Side-chain edits in a minibinder against a Polaribacter DUF306 protein

A phenylalanine sits on a strand of our target, offering its aromatic ring amid serines, lysines and a largely polar loop. The target is a DUF306 domain-containing protein from Polaribacter, and the binder is a 67-residue miniprotein. Every structure and outcome here is a model's prediction, untested by experiment.

Here is the target: MISCGSNSENKKTKSDFLNSVQGTWTVSEIKDITKETLSNHRKTPFIKIEGEKISGNNGCNNYFSSILNIDKKSLEFSHFGETRMMCPDMKISNTFGKSISKIETYTVDKETLTFFNAEGEKVLIFTKR

And here is the starting binder: NNETRTLLWQDDDFRIEKVKIDGKWSLELVDAGGDAVLYYFRGDVEPTDRDFRAFANLVDMYLEELQ

A model of the two together, with the target as the first chain:
């Protein structure tokens, strides 16, 4: 006498949270980088999320990862692969890379994606492209 | 000075090497010209078979974007 039905369809699933973060998101704030420094940098970092696939540019190099886990608050990436171009200024790319590798939680709405570290600090803020 | 490289996989166009430089581990995709074109950093942790499989997936994504 086991109840069968669409109970799983009435609850938010990994697929629902994954759908909320889909698309291309351009960085608007990086912790410890002034907005002037960021706006003067030649290449603005971005993240592209396609299904569970992660790609983007950190301000110098292209990078790749995947989403291992996502729920209402938590987001976990695999380790990152990265190209190895040399750029005149590596401050933005190094800071972005450090920040994105240490995230634990996120928030998202139609316009804004925000990543937080283990201490609950905002480390990256993105705007939908 | 303190660099070792172990070949893990290759074809005509690329190879994947496990690399230790100054005590730090990584996986690299190296092209036919000998240039590292994709880099997967592990730090103090020696890459495992799981790391290799994860990196291979990232290599596939990288190569797809070249087209």
């Amino acid at each position: 006498m086991i109840s069968c039905g669409s109970n799983s369809e009435n609850k938010k699933t990994k697929s629902d949270f994954l759908n909320s973060v889909q698309g291309t998101w351009t960085v608007s704030e990086i912790k410890d980088i002034t907005k002037e420094t960021l706006s003067n940098h030649r290449k603005t970092p971005f993240i592209k999320i396609e299904g569970e696939k992660i790609s983007g540019n950190n301000g110098c190099n292209n990078y790749f990862s995947s989403i291992l886990n996502i729920d209402k608050k938590s987001l976990e990436f695999s380790h990152f692969g990265e190209t190895r171009m040399m750029c005149p200024d590596m401050k933005i790319s190094n800071t972005f890379g450090k920040s994105i590798s240490k995230i634990e939680t996120y928030t998202v709405d139609k316009e804004t994606l925000t990543f937080f570290n283990a201490e609950g600090e905002k480390v990256l803020i993105f705007t939908k492209r | 000075n303190n660099e070792t490289r172990t070949l893990l996989w290759q074809d005509d166009d690329f190879r994947i090497e496990k690399v230790k430089i100054d005590g730090k581990w990584s996986l690299e995709l190296v092209d036919a010209g000998g240039d590292a074109v994709l880099y997967y950093f592990r730090g103090d942790v020696e890459p495992t078979d799981r790391d290799f499989r994860a990196f291979a997936n990232l290599v596939d994504m990288y190569l797809e974007e070249l087209q």

That phenylalanine is the target's Phe64. Around it gather Leu58, Met61, Tyr62 and Glu65 from the binder's helix, with Leu38 from its fourth strand. This strand also runs along the target loop from Ser78 to Arg84. We compare each mutant with the template, meaning the best design so far.

We begin on the fourth strand with R42T, which ranks lower than the template. Arg42 rests against the target's His79, and with threonine the model finds no reliable placement for the binder. A short, branched side chain may suit this spot poorly. We keep the arginine.

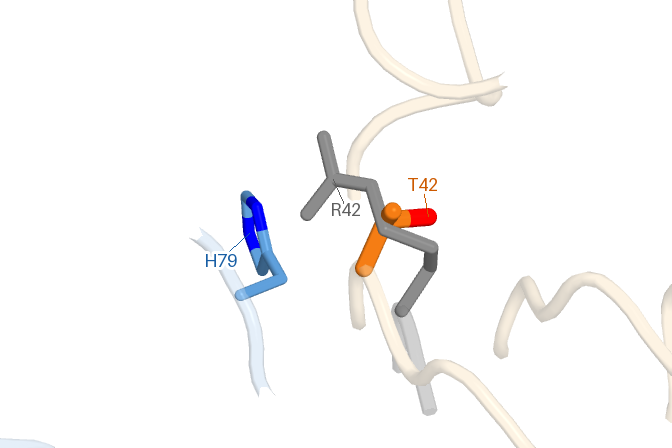
R42T is shown with the old side chain in gray, the new one in orange and the target's His79 in blue. The close-ups each come from a single predicted structure, whose polar contacts are dashed; the description keeps to bonds found in a majority of the models.

On the same strand, Y39V is predicted to improve binding. Valine preserves both the backbone hydrogen bond to the target's Glu82 and the packing against Arg84, although the binder's Glu65 loses its salt bridge to the target's Lys48. The contacts don't explain the gain, but valine's preference for strands may contribute. This mutant becomes the template.

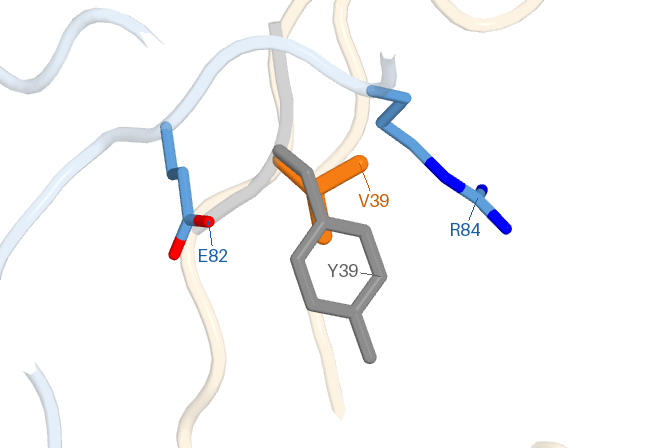
Y39V appears beside the target's Glu82 and Arg84.

With R42P, the ranking is essentially unchanged. In this template Arg42 lies against the target's His79 and hydrogen bonds to it, whereas proline only grazes it. Those contacts therefore seem dispensable here, and losing them may not be why threonine fared badly. The template stays as it is.

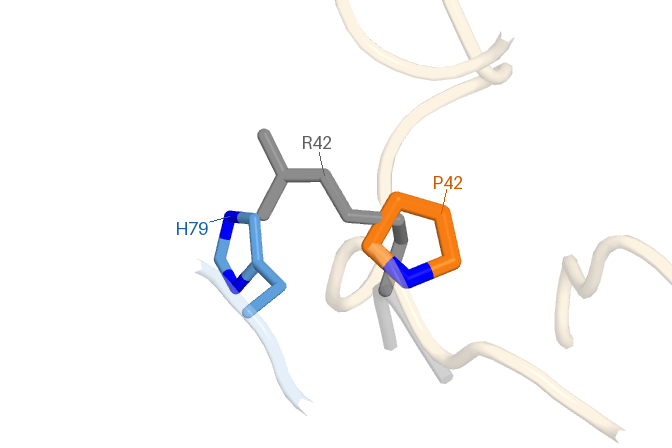
R42P is drawn with the target's His79.

Now take Y40S, also on the fourth strand, where predicted affinity is far lower. Tyr40 leans on the target's His79, and the serine mutant yields no convincing complex. Serine is probably too small and polar to cover the histidine ring, so tyrosine stays.

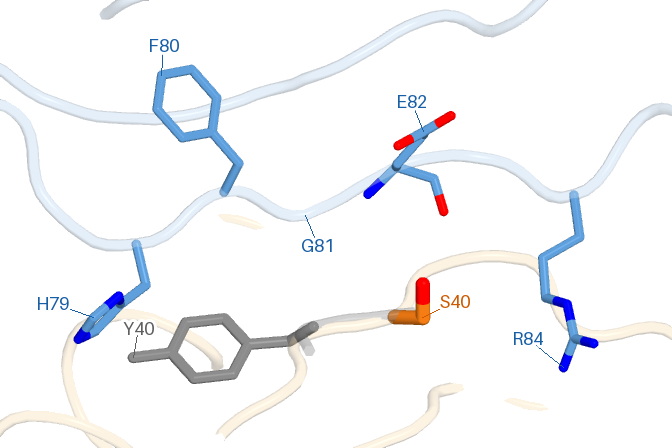
Y40S is overlaid on the template's pose, by the target's His79, Phe80, Gly81, Glu82 and Arg84.

Moving to the helix, A54I outperforms the template in silico. Alanine has no consistent contact with the target, while isoleucine reaches Ser78 in its loop. The larger nonpolar side chain plausibly fills some space at the rim of the interface. We carry this edit forward.

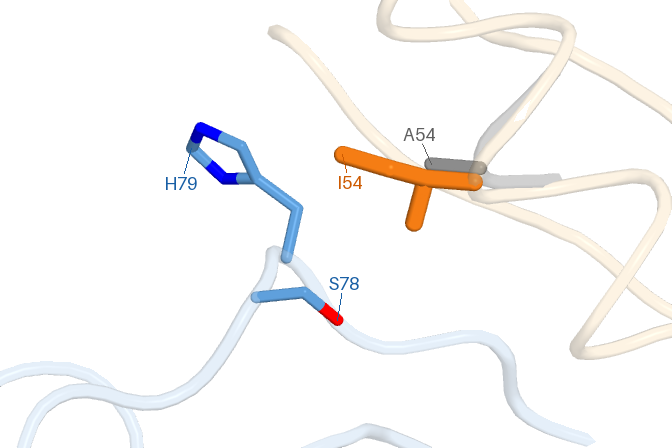
A54I is seen near the target's Ser78 and His79.

Further along the helix, M61R ranks far lower. Met61 nestles against the target's Lys53 and Phe64, and with arginine the model cannot settle on a binding arrangement. Methionine suits both an aromatic ring and the hydrocarbon stem of a lysine, while a positive charge is likely repelled by that lysine's tip. Met61 remains.

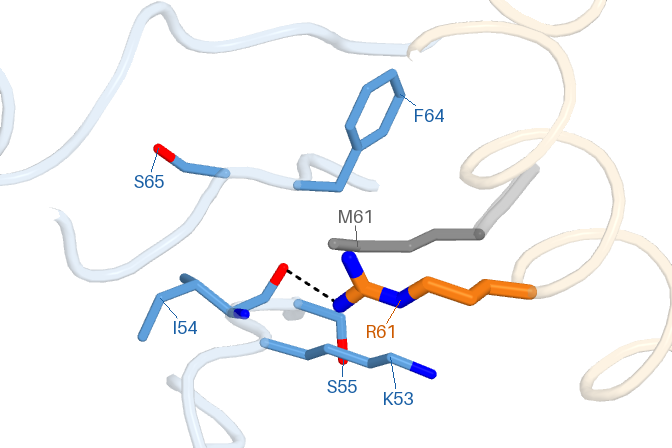
M61R is shown among the target's Lys53, Ile54, Ser55, Phe64 and Ser65.

R50I, also in the helix, is predicted to impair binding severely. Arg50 only brushes the target's Leu68, yet the isoleucine mutant has no dependable pose. So faint a contact doesn't account for the drop; perhaps arginine matters to the binder's own fold or charge balance. We leave it in place.

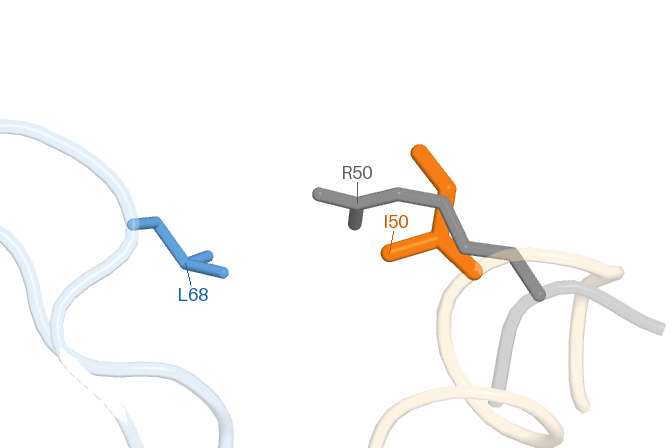
R50I is superimposed on the template's pose, with the target's Leu68.

Back on the strand, Y40N underperforms in silico by a wide margin. The ring that meets the target's His79 is gone, and the binder's placement becomes uncertain. As with serine, a short polar group seems a poor substitute for a broad packing surface, and we set the edit aside.

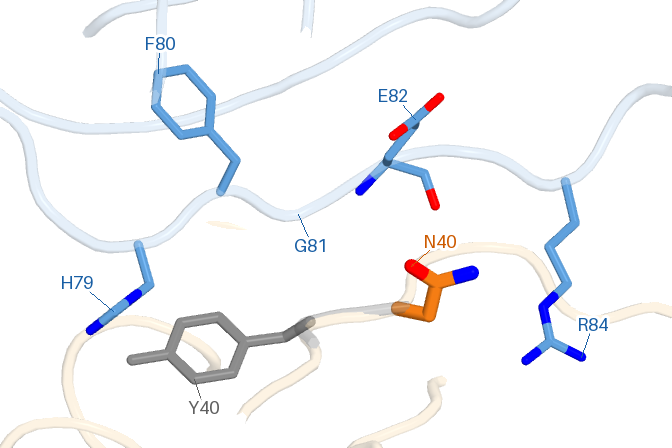
Y40N is laid onto the template's pose, alongside the target's His79 to Glu82 and Arg84.

Next door, V39W gives a much lower predicted affinity. Tryptophan keeps valine's backbone hydrogen bond to the target's Glu82 and its contact with Arg84, but the binder's Leu38 loses touch with the target's Gly81. Since valine outranks both tyrosine and tryptophan, a bulky ring may make it harder to seat the strand against the loop. Val39 stays.

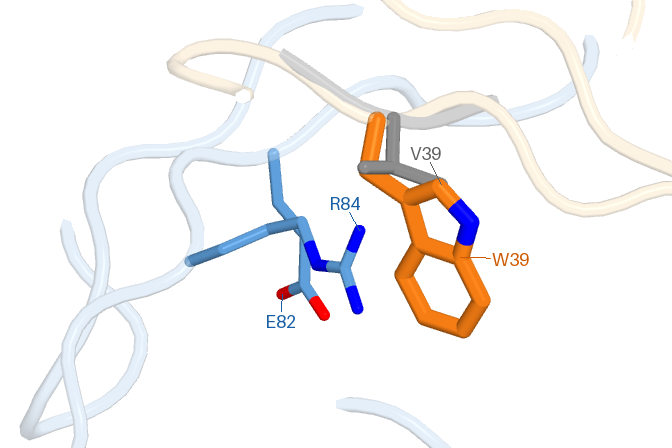
V39W is pictured with the target's Glu82 and Arg84.

The strand edit Y40M ranks higher. Methionine packs against the target's His79, as tyrosine does. Elsewhere, the binder's Glu64 gains a salt bridge to the target's Lys53, while Leu38 gives up contact with the target's Gly81 and Thr83. A flexible, nonpolar chain may cover the histidine while letting the helix settle more favorably. This is our new template.

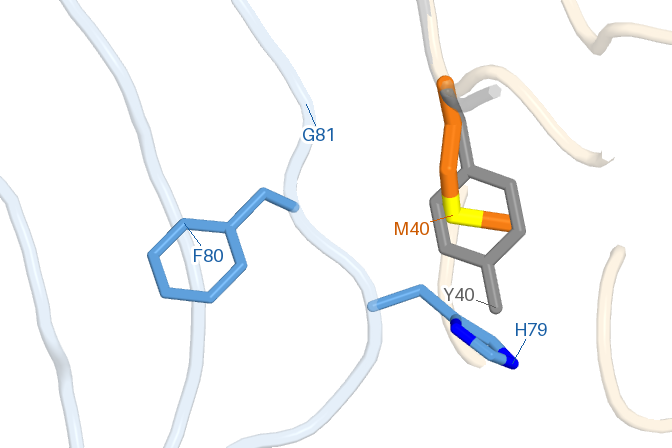
Y40M sits beside the target's His79, Phe80 and Gly81.

For L58H, in the helix, predicted affinity is sharply lower. Leu58 fits against the target's Phe64, Ser65 and Phe80; histidine retains only Phe64, and the binder shifts. Its strand picks up contacts, including a backbone hydrogen bond from Val37 to the target's Arg84, but Met40 leaves the target's His79 and Met61 leaves Lys53. A flat, polar ring apparently fits badly between the phenylalanines, so we retain leucine.

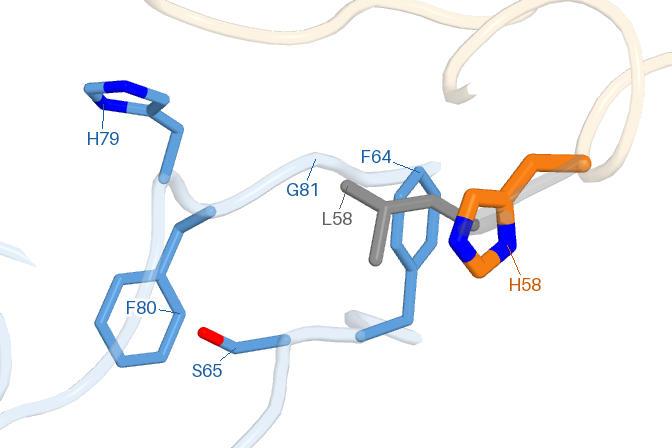
L58H is drawn among the target's Phe64, Ser65, His79, Phe80 and Gly81.

On the fourth strand, F41D is predicted to improve binding. Phe41 makes only glancing contact with the target's Phe80, whereas aspartate forms a salt bridge with Arg84. The binder's Glu28 loses its own bridge to that arginine, and Leu38 regains the target's Gly81. The arginine thus changes partners, and aspartate may be the better placed of the two. The edit joins the template.

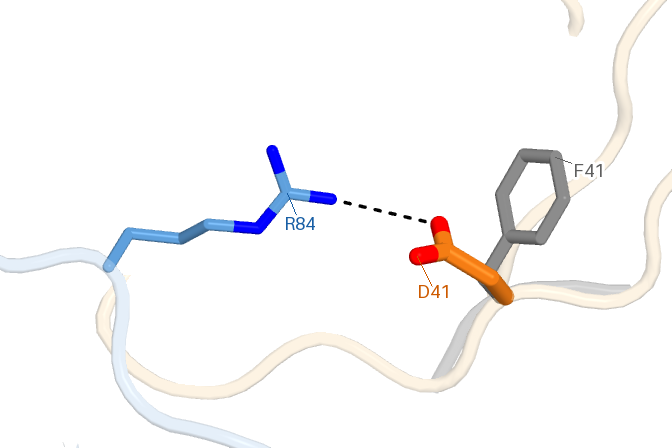
F41D appears with the target's Arg84.

Returning to the helix, L58D ranks far below the template. Where leucine contacts the target's Phe64, Ser65 and Phe80, aspartate leaves the model without a trustworthy complex. Burying a charge against aromatic rings is costly, and together with the histidine result this suggests the position needs a nonpolar side chain. Leu58 is kept.

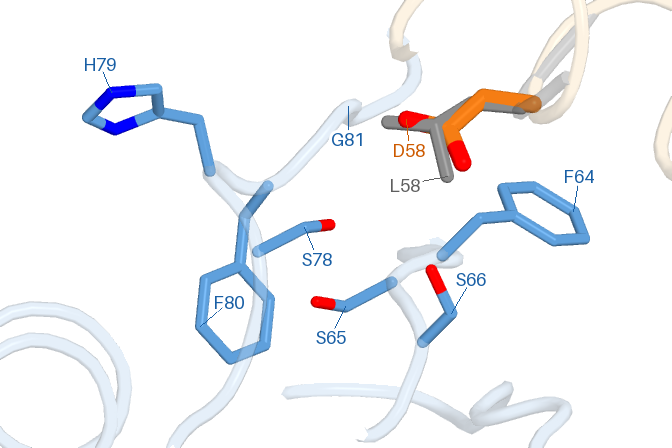
L58D is placed on the template's pose, amid target residues including Phe64, Ser65 and Phe80.

M40R, on the strand, heavily underperforms in silico. Methionine's contact with the target's His79 gives way to a binder that cannot be placed with confidence. Arginine has plenty of reach, so length alone seems insufficient, and its charge is the likely problem. We stay with methionine.

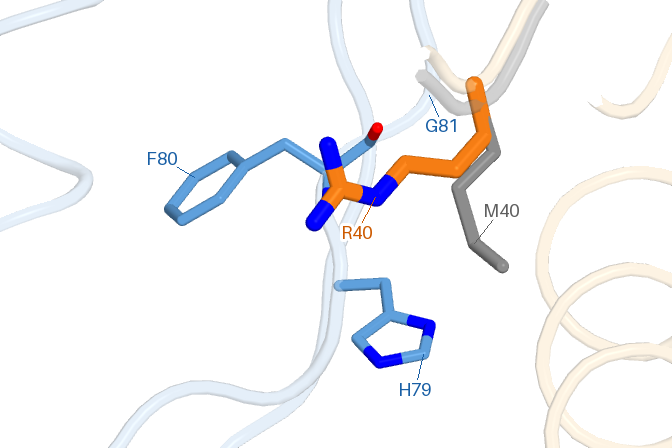
M40R is shown by the target's His79, Phe80 and Gly81.

The helix edit Y62V is predicted to impair binding greatly. Tyr62 spans the target's Phe64 and Thr83, but valine reaches only Phe64. The salt bridge from the binder's Glu65 to the target's Lys48, present again in this template, also disappears. Valine is probably too short to link the target's strand and loop, and it is a poor helix former. Tyr62 remains.

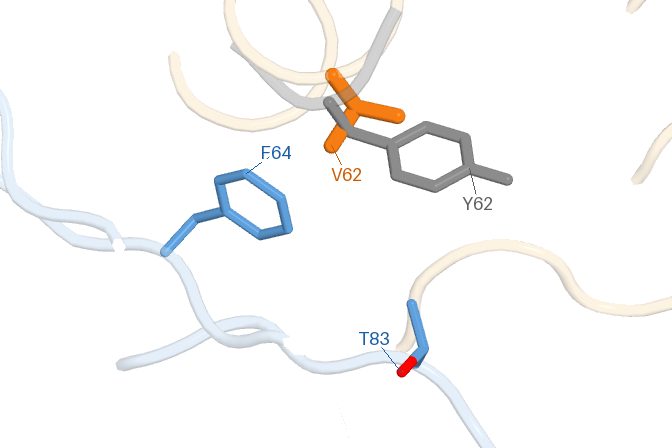
Y62V is seen with the target's Phe64 and Thr83.

With M40N on the strand, the design ranks lower. Asparagine trades packing against the target's His79 for contact with Phe80 and a hydrogen bond to its backbone, while the binder's Arg42 gains a hydrogen bond to His79. On this template asparagine does give a defined complex, but the new bonds apparently fail to repay the loss of nonpolar cover. Met40 is retained.

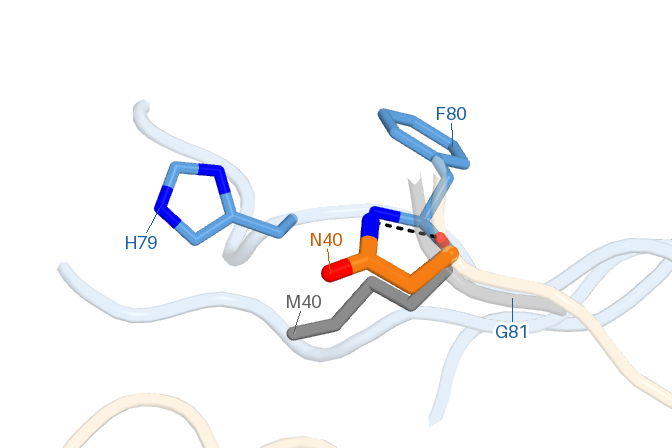
M40N is pictured near the target's His79, Phe80 and Gly81.

The best design overall carries Y39V, Y40M, F41D and A54I. It ranks far higher than the starting binder, and its interface is predicted with confidence.

Its sequence is: NNETRTLLWQDDDFRIEKVKIDGKWSLELVDAGGDAVLVMDRGDVEPTDRDFRIFANLVDMYLEELQ

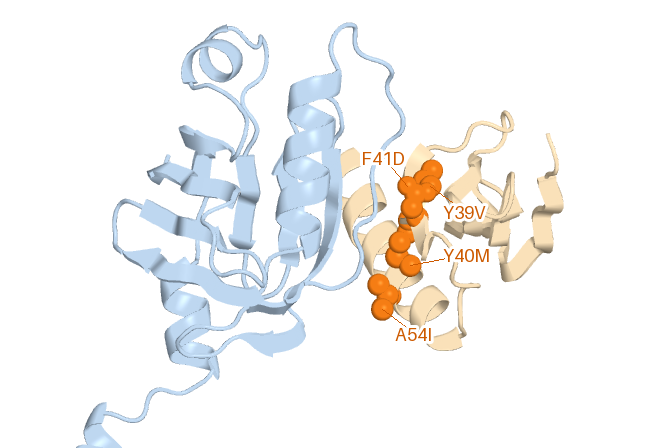
The whole final complex shows the target in pale blue and the binder in pale orange, with side chains that differ from the start as orange spheres.

So what does this target want from a binder? Around its Phe64, the predictions favor a hydrophobic cluster made of the binder's Leu38, Leu58, Met61 and Tyr62, with enough length at 62 to reach the target's Thr83. At the edge, the binder's Glu64 and Glu65 pair with the target's Lys53 and Lys48, though neither glutamate is tested by an edit. Isoleucine is preferred to alanine at 54, even if its contact with the target's Ser78 is not among the main ones in the final complex.

Along the target's loop, they favor a binder strand with compact valine at 39, its backbone bonded to Glu82, a long nonpolar side chain at 40 against His79, and aspartate at 41 facing Arg84. Position 42 is less clear, tolerating proline on one template but not threonine on another. The predictions argue against bulky rings at 39, short polar or positively charged residues at 40, polarity at 58, a positive charge at 61, shortening 62 to valine, and replacing Arg50 with isoleucine, however little that arginine appears to touch.